The target is a methyltransferase type 12 domain-containing protein from Pigmentiphaga sp.

Target sequence: MLEPSAGTGNLLRAARLQASGLNFCAVEINPQLVQLLRQAELADRIECRDFLNLTPEDLGRFDRIVMNPPFANAADIRHIRHAASFLRPGGLLVAICAAGPRQHAQLRPLVMAAGGTWEPLPDDAFLAAGTHVRTVLLTWPA

Starting nanobody, numbered sequentially along the chain: DVQLQASGGGSVQAGGSLRLSCVASQNVFILNVMGWYRQVPGSQRERVALIFLGMQYYAGSVEGRFTISRDNAKNSIYLQMNNLKPEDSAVYYCRATIRRVYWGQGTQVTVSS

Predicted starting complex, target first:
């Protein structure tokens, strides 16, 4: 499993509770957050890199990709589209994105064309308190 | 192929409780999106609840009354339905999103006033 932009590792922690036998790879650009991920031993491989500058040749391909990318300036669109190229055949990407017009116009058609799903959520279910950002839970099969 | 078997439906008076179960033929609940939907005749299926990585989402009409949960060891998800209302009467379907969407066969819930 890959988690791009892993942050403090909340998704990694939840995934390890469900699937402790999987191999976990995390990418995080912030060195301080990478140190927290290493100390918590949340992943078997941790890369302190900008995920957008990595390729499948750098990281390999994955059966599962789980992500809650940054939303600013449509970074969620760029990160999710980039992550889709890291899937093995038969793999699944599960991602959170903003429920905005750009995501609806630029990301949803790609997801649907891949045979995926687009599930608008009623509130900011994956974002920190204090913002009322509407989100979508999407699935993108390889 | 994945097969989903839904069960636990039945008849109950308003204010009562039921617990629905959905068992998968394979270990498909790990790192996948699972959920419960319901349908009354003549309407489209509506989302009741989703679960992903221990996070749960509910339709506004059932929030606070229904709870979705997962047992990975049993390849099962559940829907605990409390304080049932006649408006909750429907066929309830479990759904799994893996490489494609899979549906259970449905289980009837009937709530009498």
């Amino acid at each position: 499993m890959l988690e791009p932009s892993a942050g403090t590792g909340n998704l990694l922690r939840a995934a390890r509770l469900q699937a402790s036998g999987l191999n976990f790879c995390a990418v995080e650009i912030n060195p301080q957050l990478v140190q927290l991920l290493r100390q918590a031993e949340l992943a078997d491989r941790i890369e302190c890199r900008d995920f957008l500058n990595l390729t499948p040749e750098d990281l390999g391909r994955f059966d599962r990709i789980v992500m809650n990318p940054p939303f600013a300036n449509a970074a969620d669109i760029r990160h999710i589209r980039h992550a889709a190229s890291f899937l093995r055949p038969g793999g699944l990407l599960v991602a959170i994105c903003a429920a905005g017009p750009r995501q609806h116009a630029q990301l949803r058609p790609l997801v649907m064309a891949a045979g995926g799903t687009w599930e608008p959520l009623p509130d900011d279910a994956f974002l920190a308190a204090g913002t009322h950002v509407r989100t979508v839970l999407l699935t993108w099969p390889a | 192929d994945v097969q989903l078997q839904a069960s636990g439906g039945g008849s109950v008076q308003a204010g009562g409780s039921l617990r629905l179960s959905c068992v998968a033929s394979q270990n498909v609940f790990i790192l996948n999106v699972m959920g419960w939907y319901r349908q009354v005749p003549g309407s489209q299926r509506e989302r009741v609840a989703l679960i992903f990585l221990g996070m749960q989402y509910y339709a506004g009409s059932v929030e606070g009354r229904f709870t979705i949960s997962r047992d990975n060891a049993k390849n099962s998800i559940y829907l605990q339905m409390n304080n049932l209302k006649p408006e909750d009467s429907a066929v309830y379907y479990c759904r799994a999103t893996i490489r494609r969407v899979y549906w259970g066969q449905g289980t009837q819930v009937t709530v009498s006033s």

All structures and binding outcomes here are computed predictions, not measurements.

Q: The binder's Met55, in CDR2, rests on target Phe126, and its Arg95, in CDR3, forms a salt bridge with target Glu119. What does Met55→Val/Arg95→Lys do?

A: It ranks worse, so the starting design remains the incumbent, the best so far. Lys95 keeps the bridge, but Val55 has no steady partner and binder Leu50 leaves target Glu119. Lost packing is a likely cause.

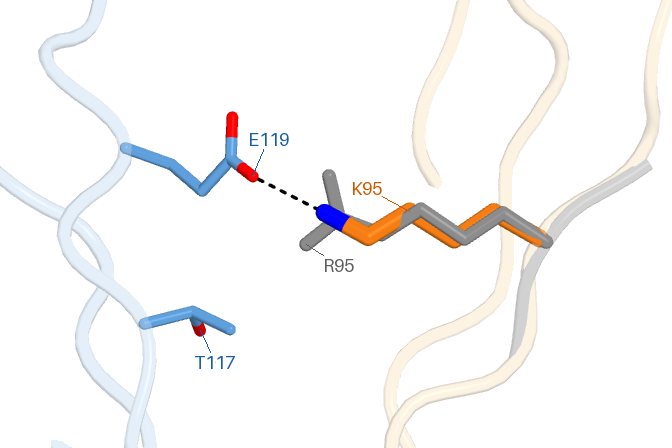
Arg95→Lys, with the old side chain gray, the new one orange, and target Thr117 and Glu119 blue. These views use one predicted model apiece and draw its polar contacts as dashes; the text follows the consensus of the predictions, so the two can differ.

Q: Binder Tyr57 in CDR2 lies against target Leu121, and binder Arg99 in CDR3 against target Gly90. How does Tyr57→Phe/Arg99→Thr fare?

A: The pair is expected to enhance affinity and is carried forward. Both positions keep their partners, while Phe57 adds target Ala125 and Phe126, and Thr99 adds target Pro141. Binder Thr97 also gains target Thr117. A ring without a hydroxyl may suit this nonpolar loop, though either swap could be responsible.

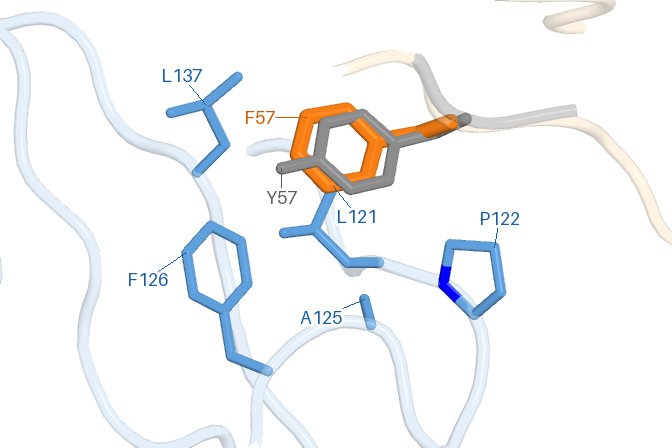
Tyr57→Phe beside target Leu121, Ala125 and Phe126.

Q: Binder Phe57 now covers that loop, whereas Ile98 in CDR3 only grazes target Arg64 and Leu92. What follows from Phe57→Gly/Ile98→Val?

A: A poorer predicted binder, which is set aside. Val98 stays marginal, but glycine gives up the ring's contacts, and binder Met55 loses a contact with target Leu11. Uncovering the nonpolar patch probably explains the decline.

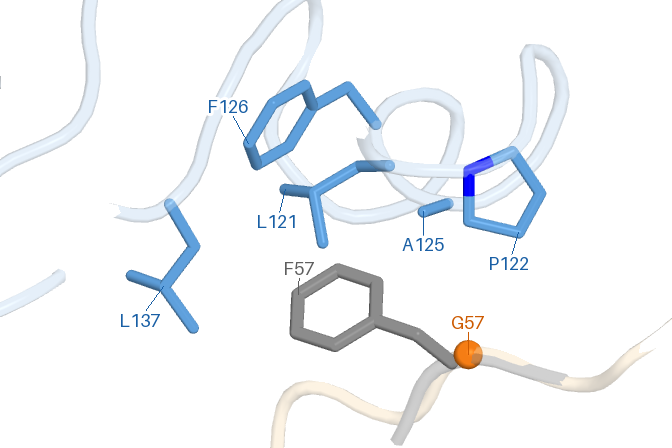
Phe57→Gly with target Leu121, Ala125 and Phe126.

Q: In the binder, Val33 of CDR1 meets target Leu137, and Gly54 of CDR2 brushes target Ala14 and Gln18. What about Val33→Ile/Gly54→Ser?

A: The calculation favors it, making it the incumbent. Ile33 spans Val94, Leu137 and Thr139 on the target's strands, while Ser54 hardly engages. Binder Leu53 takes over target Leu11 from Met55, and binder Thr99 leaves target Gly90. Isoleucine's extra carbon plausibly fills space against the sheet, although its effect is not isolated.

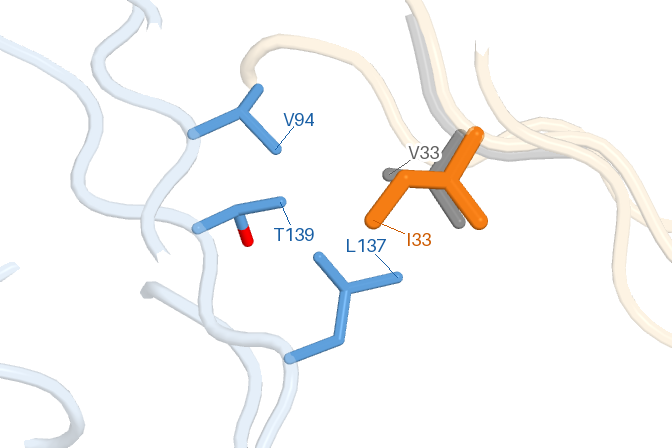
Val33→Ile facing target Val94, Leu137 and Thr139.

Q: Binder Asn32 in CDR1 hydrogen-bonds to target Arg64, and Thr97 in CDR3 sits on target Thr117 and Thr139. How does Asn32→Asp/Thr97→Ile compare?

A: It ranks worse, and the incumbent stays. Asp32 makes a salt bridge with Arg64 and Ile97 keeps both threonines, but binder Leu31, Leu53 and Thr99 lose target Ala15, Leu11 and Pro141, respectively. The new charge pair apparently does not repay looser packing elsewhere.

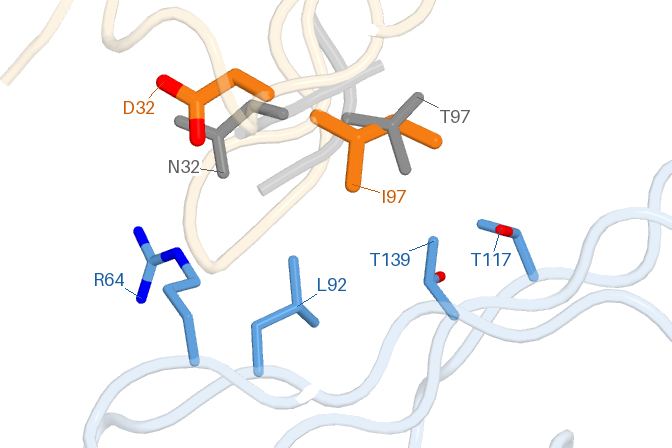
Asn32→Asp/Thr97→Ile near target Arg64, Thr117 and Thr139.

Q: Binder Phe52 in CDR2 lies on target Val66, Val94 and Leu137, while binder Ile98 still skims target Arg64 and Leu92. What happens with Phe52→Trp/Ile98→Thr?

A: This is a better predicted binder and becomes the incumbent. Trp52 keeps the old partners and reaches target Leu11 and Ile96, suggesting that the larger ring fills this hydrophobic surface more completely. Thr98 remains peripheral, and binder Thr99 gains target Leu92. The improvement comes even though binder Asn32 loses its hydrogen bond and Leu53 leaves target Ala14.

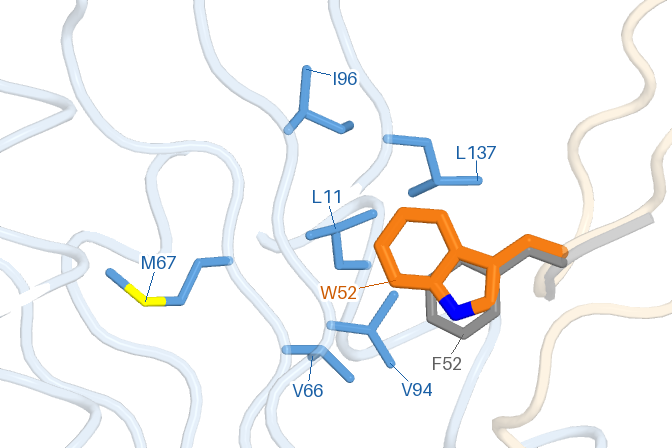
Phe52→Trp among target Leu11, Val66, Val94, Ile96 and Leu137.

Q: Binder Leu53 in CDR2 leans on the target's helical Leu11 and Ala15, with a backbone hydrogen bond to target Gln18. Binder Thr98 just reaches target Leu92. What does Leu53→His/Thr98→Pro bring?

A: It is strongly disfavored and dropped. The binder can no longer be placed reliably, so there are no contacts to interpret. Histidine may be too polar for the helix face, or proline may distort CDR3.

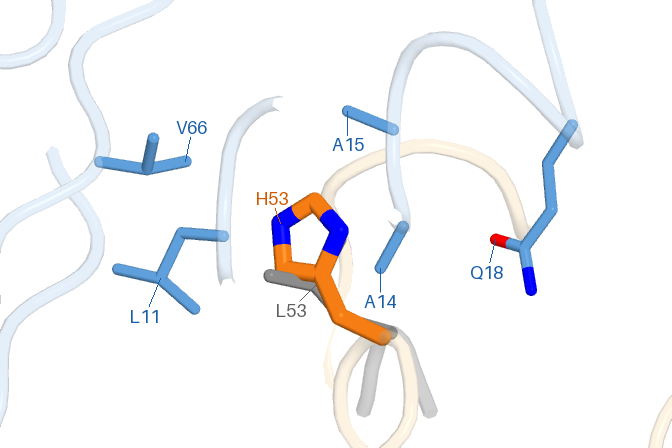
Leu53→His beside target Leu11, Ala15 and Gln18.

Q: Binder Leu50 in CDR2 makes only glancing contact with target Glu119, Leu121 and Leu137, as binder Thr98 does with target Leu92. Where does Leu50→Phe/Thr98→Asp land?

A: It is expected to reduce affinity and is not kept. Phe50 settles on Leu121 and Leu137, and Asp98 forms a salt bridge with target Arg64. Target Gln18 trades its hydrogen bond with the backbone of binder Leu31 for one with binder Asn72. These contacts, mostly gains, do not explain the result.

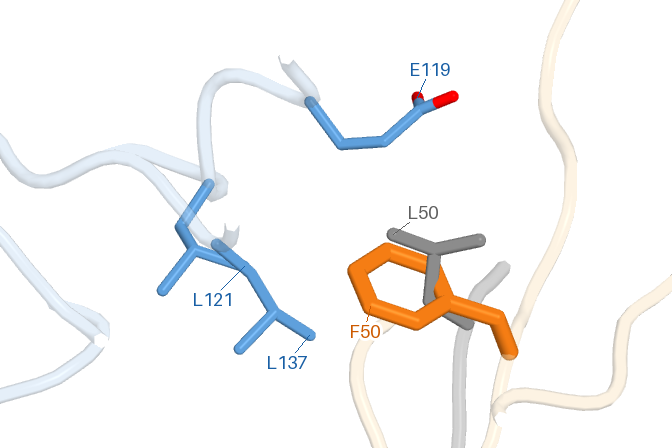
Leu50→Phe with target Glu119, Leu121 and Leu137.

Q: In the binder's CDR1, Ile30 touches target Gln18, and Ile33 covers target Val94, Leu137 and Thr139. What is the effect of Ile30→His/Ile33→Gln?

A: The calculation disfavors it, leaving the incumbent in place. His30 and binder Leu31 pick up target Ala19, but Gln33 retains only Leu137. A polar amide seems a poor substitute for a branched hydrocarbon on this sheet.

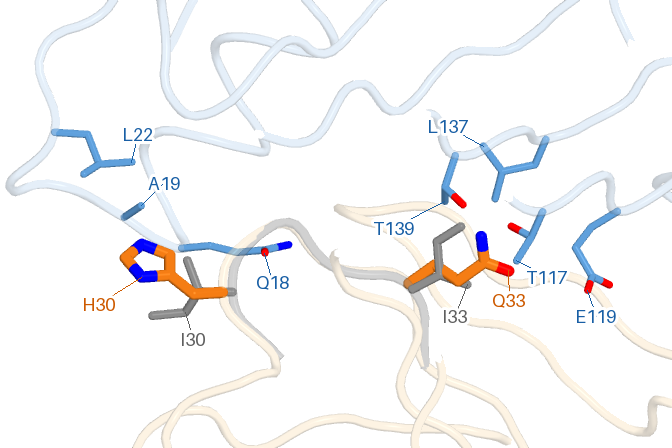
Ile30→His/Ile33→Gln near target Gln18, Ala19, Leu137 and Thr139.

Q: Also in CDR1, binder Phe29 brushes target Gln18, while binder Leu31 contacts target Met1, Ala15 and Arg64 and makes a backbone hydrogen bond to Gln18. How does Phe29→Ser/Leu31→Arg do?

A: It ranks far worse and is discarded. Ser29 has no stable contact. Arg31 reaches target Leu22 but loses Ala15 and the hydrogen bond, and it brings a positive charge close to target Arg64. Repulsion probably contributes.

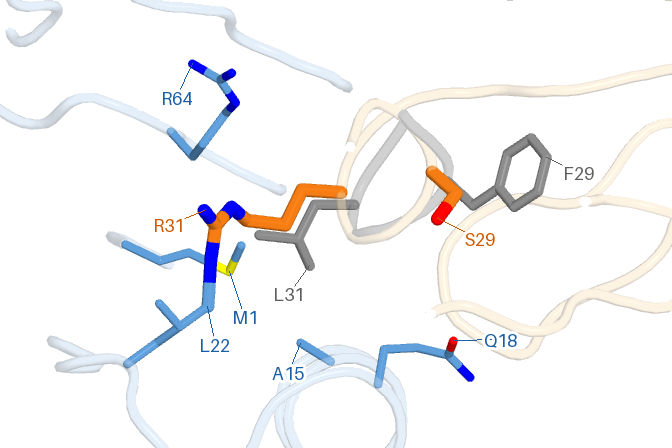
Phe29→Ser/Leu31→Arg with target Met1, Ala15, Gln18, Leu22 and Arg64.

Q: Binder Tyr58 in CDR2 scarcely meets target Pro122, and binder Thr99 rests on target Leu92 and Pro141. What comes of Tyr58→Val/Thr99→Val?

A: Predicted binding is about the same, so the incumbent stands. Both valines reproduce the old contacts. Valine is shaped like threonine, which suggests that the hydroxyl at position 99 matters little.

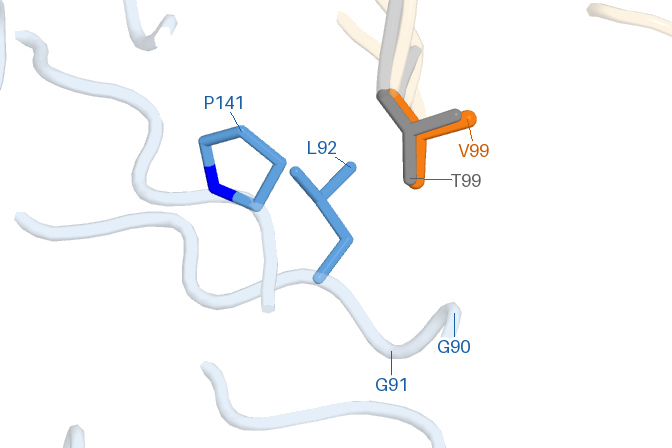
Thr99→Val beside target Leu92 and Pro141.

Q: Binder Met55 still touches target Phe126, and binder Arg95 still pairs with target Glu119. What if the step is Met55→Ile/Arg95→Glu?

A: Affinity is expected to fall sharply, and neither swap is kept. No dependable bound arrangement emerges. The likeliest reason is that Glu95 sets a negative charge against Glu119, although Ile55 may add to the cost.

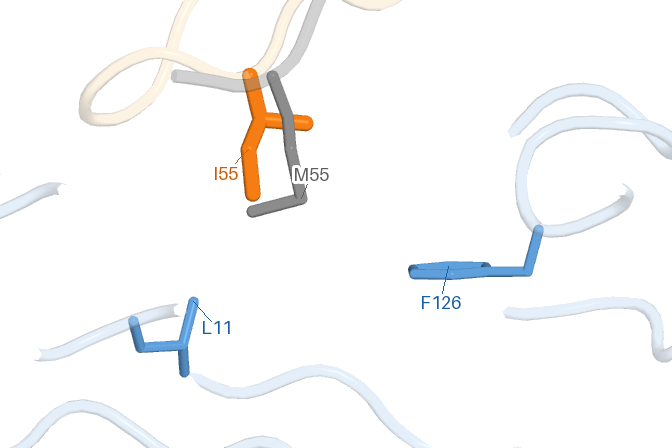
Met55→Ile with target Leu11 and Phe126.

Q: Starting from that same salt bridge, and binder Thr98's faint contact with target Leu92, how does Arg95→Glu/Thr98→Val fare?

A: It is a far poorer predicted binder, again rejected and again without a trustworthy placement. Seeing this with different companion swaps strengthens the inference that charge reversal at position 95 is responsible.

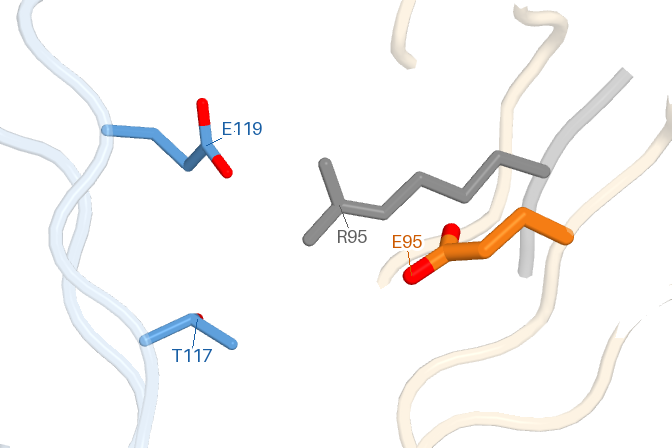
Arg95→Glu facing target Thr117 and Glu119.

Q: Binder Trp52 spreads over target Leu11, Val66, Val94, Ile96 and Leu137, while binder Tyr58 grazes target Pro122. What does Trp52→Ile/Tyr58→Val do?

A: It ranks far below the incumbent. Ile52 holds only Val94 and Leu137, and binder Met55 shifts from target Phe126 to Leu11. Because Tyr58→Val was part of a neutral step earlier, losing the broad indole ring is the probable cause.

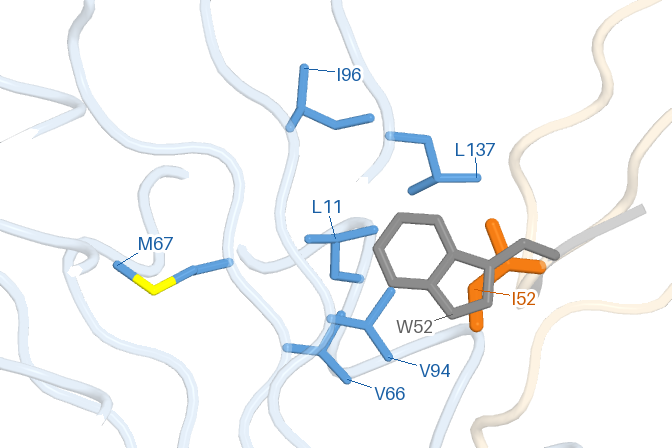
Trp52→Ile among target Leu11, Val66, Val94, Ile96 and Leu137.

Q: In the binder's CDR3, Thr98 skims target Leu92, and Thr99 sits against target Leu92 and Pro141. What about Thr98→Ile/Thr99→Tyr?

A: The calculation strongly disfavors it, so both threonines stay. Ile98 remains marginal, and Tyr99 only brushes target Leu92, Gly115 and Pro141. The ring may be too bulky for a spot that accepts threonine or valine, though Ile98 could share the blame.

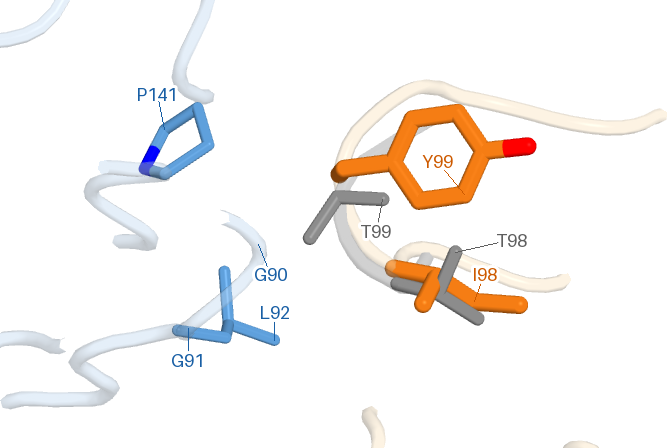
Thr98→Ile/Thr99→Tyr near target Gly90, Leu92 and Pro141.

Q: Binder Leu50 lightly touches target Glu119, Leu121 and Leu137, and binder Tyr58 does the same with target Pro122. How does Leu50→Gly/Tyr58→Ala compare?

A: It ranks about level, and the incumbent is retained. Gly50 makes no lasting contact, Ala58 stays near Pro122, and binder Phe57 exchanges target Ala125 and Phe126 for Leu137. Neither trimmed side chain appears essential, and the ring's new contact may offset its losses.

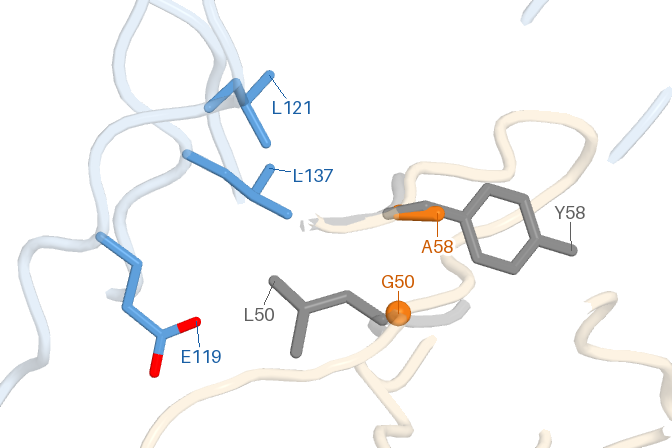
Leu50→Gly/Tyr58→Ala with target Glu119, Leu121 and Leu137.

Q: Binder Leu53 engages target Leu11, Ala15 and Gln18, and binder Arg95 bridges to target Glu119. What follows from Leu53→Gln/Arg95→Gly?

A: A large predicted loss of affinity rules this step out. The complex is too uncertain to inspect. Glycine cannot form the salt bridge and glutamine puts a polar group at a nonpolar contact, so either could be at fault.

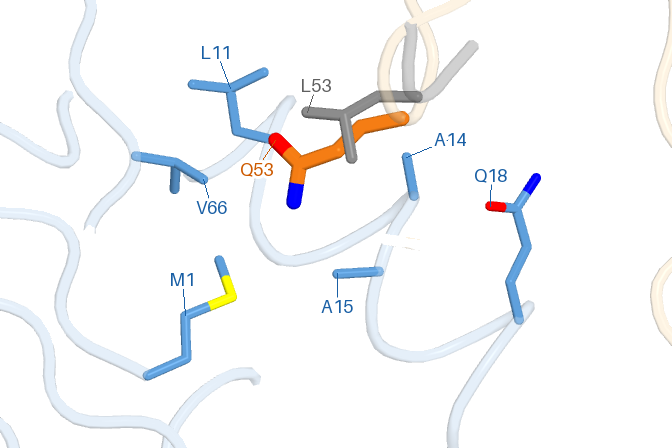
Leu53→Gln beside target Leu11, Ala15 and Gln18.

Q: Binder Ser54 hovers at the edge of target Ala14 and Gln18, while binder Arg95 holds target Glu119. Where does Ser54→Phe/Arg95→His rank?

A: Worse than the incumbent, which stays. Phe54 lies against target Asn10, Leu11 and Ala14, but binder Trp52 loses Leu11 and His95 finds no steady partner. Histidine is shorter than arginine and mostly uncharged, and the added packing probably cannot replace the salt bridge.

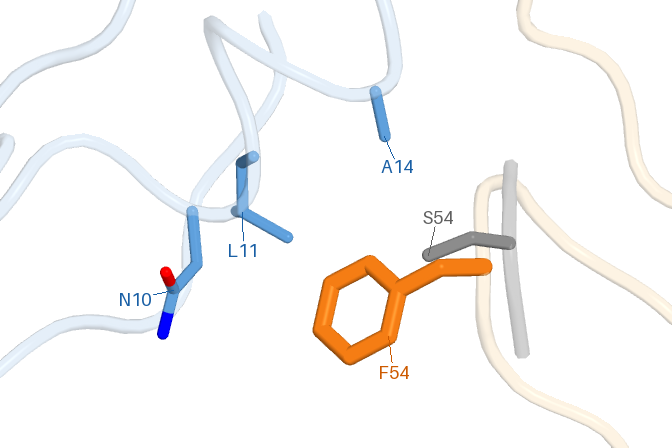
Ser54→Phe with target Asn10, Leu11 and Ala14.

The best design overall carries Val33→Ile/Phe52→Trp/Gly54→Ser/Tyr57→Phe/Ile98→Thr/Arg99→Thr. It ranks far better than the start, and its interface is predicted with confidence.

Final sequence: DVQLQASGGGSVQAGGSLRLSCVASQNVFILNIMGWYRQVPGSQRERVALIWLSMQFYAGSVEGRFTISRDNAKNSIYLQMNNLKPEDSAVYYCRATTTRVYWGQGTQVTVSS

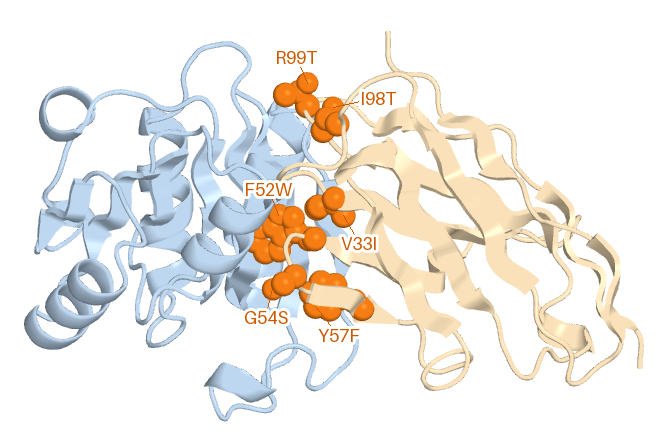
The final complex, with the target pale blue, the binder pale orange and side chains that differ from the start as orange spheres.

The predictions favor a binder that combines broad hydrophobic coverage with a charged anchor. Tryptophan at binder position 52 and isoleucine at 33 cover the target's sheet around Val94 and Leu137. Leucines at 31 and 53 meet the target's helix around Ala15, while binder Met55 and Phe57 cover the target's loop around Phe126. The anchor is target Glu119, held by binder Arg95 together with framework Arg47 and Tyr37, neither of which was varied. Binder position 99 suits a compact side chain such as threonine or valine, and positions 50 and 58 tolerate trimming.

The calculation disfavors designs that replace binder Arg95, especially with an acid or glycine, remove the rings at 52 or 57, put polar side chains at 33 or 53, add bulk at 99, or place positive charge beside target Arg64. Because the swaps come in pairs, these preferences remain inferences. An extra salt bridge or aromatic contact does not by itself promise better predicted affinity, so weigh it against whatever the rest of the interface gives up.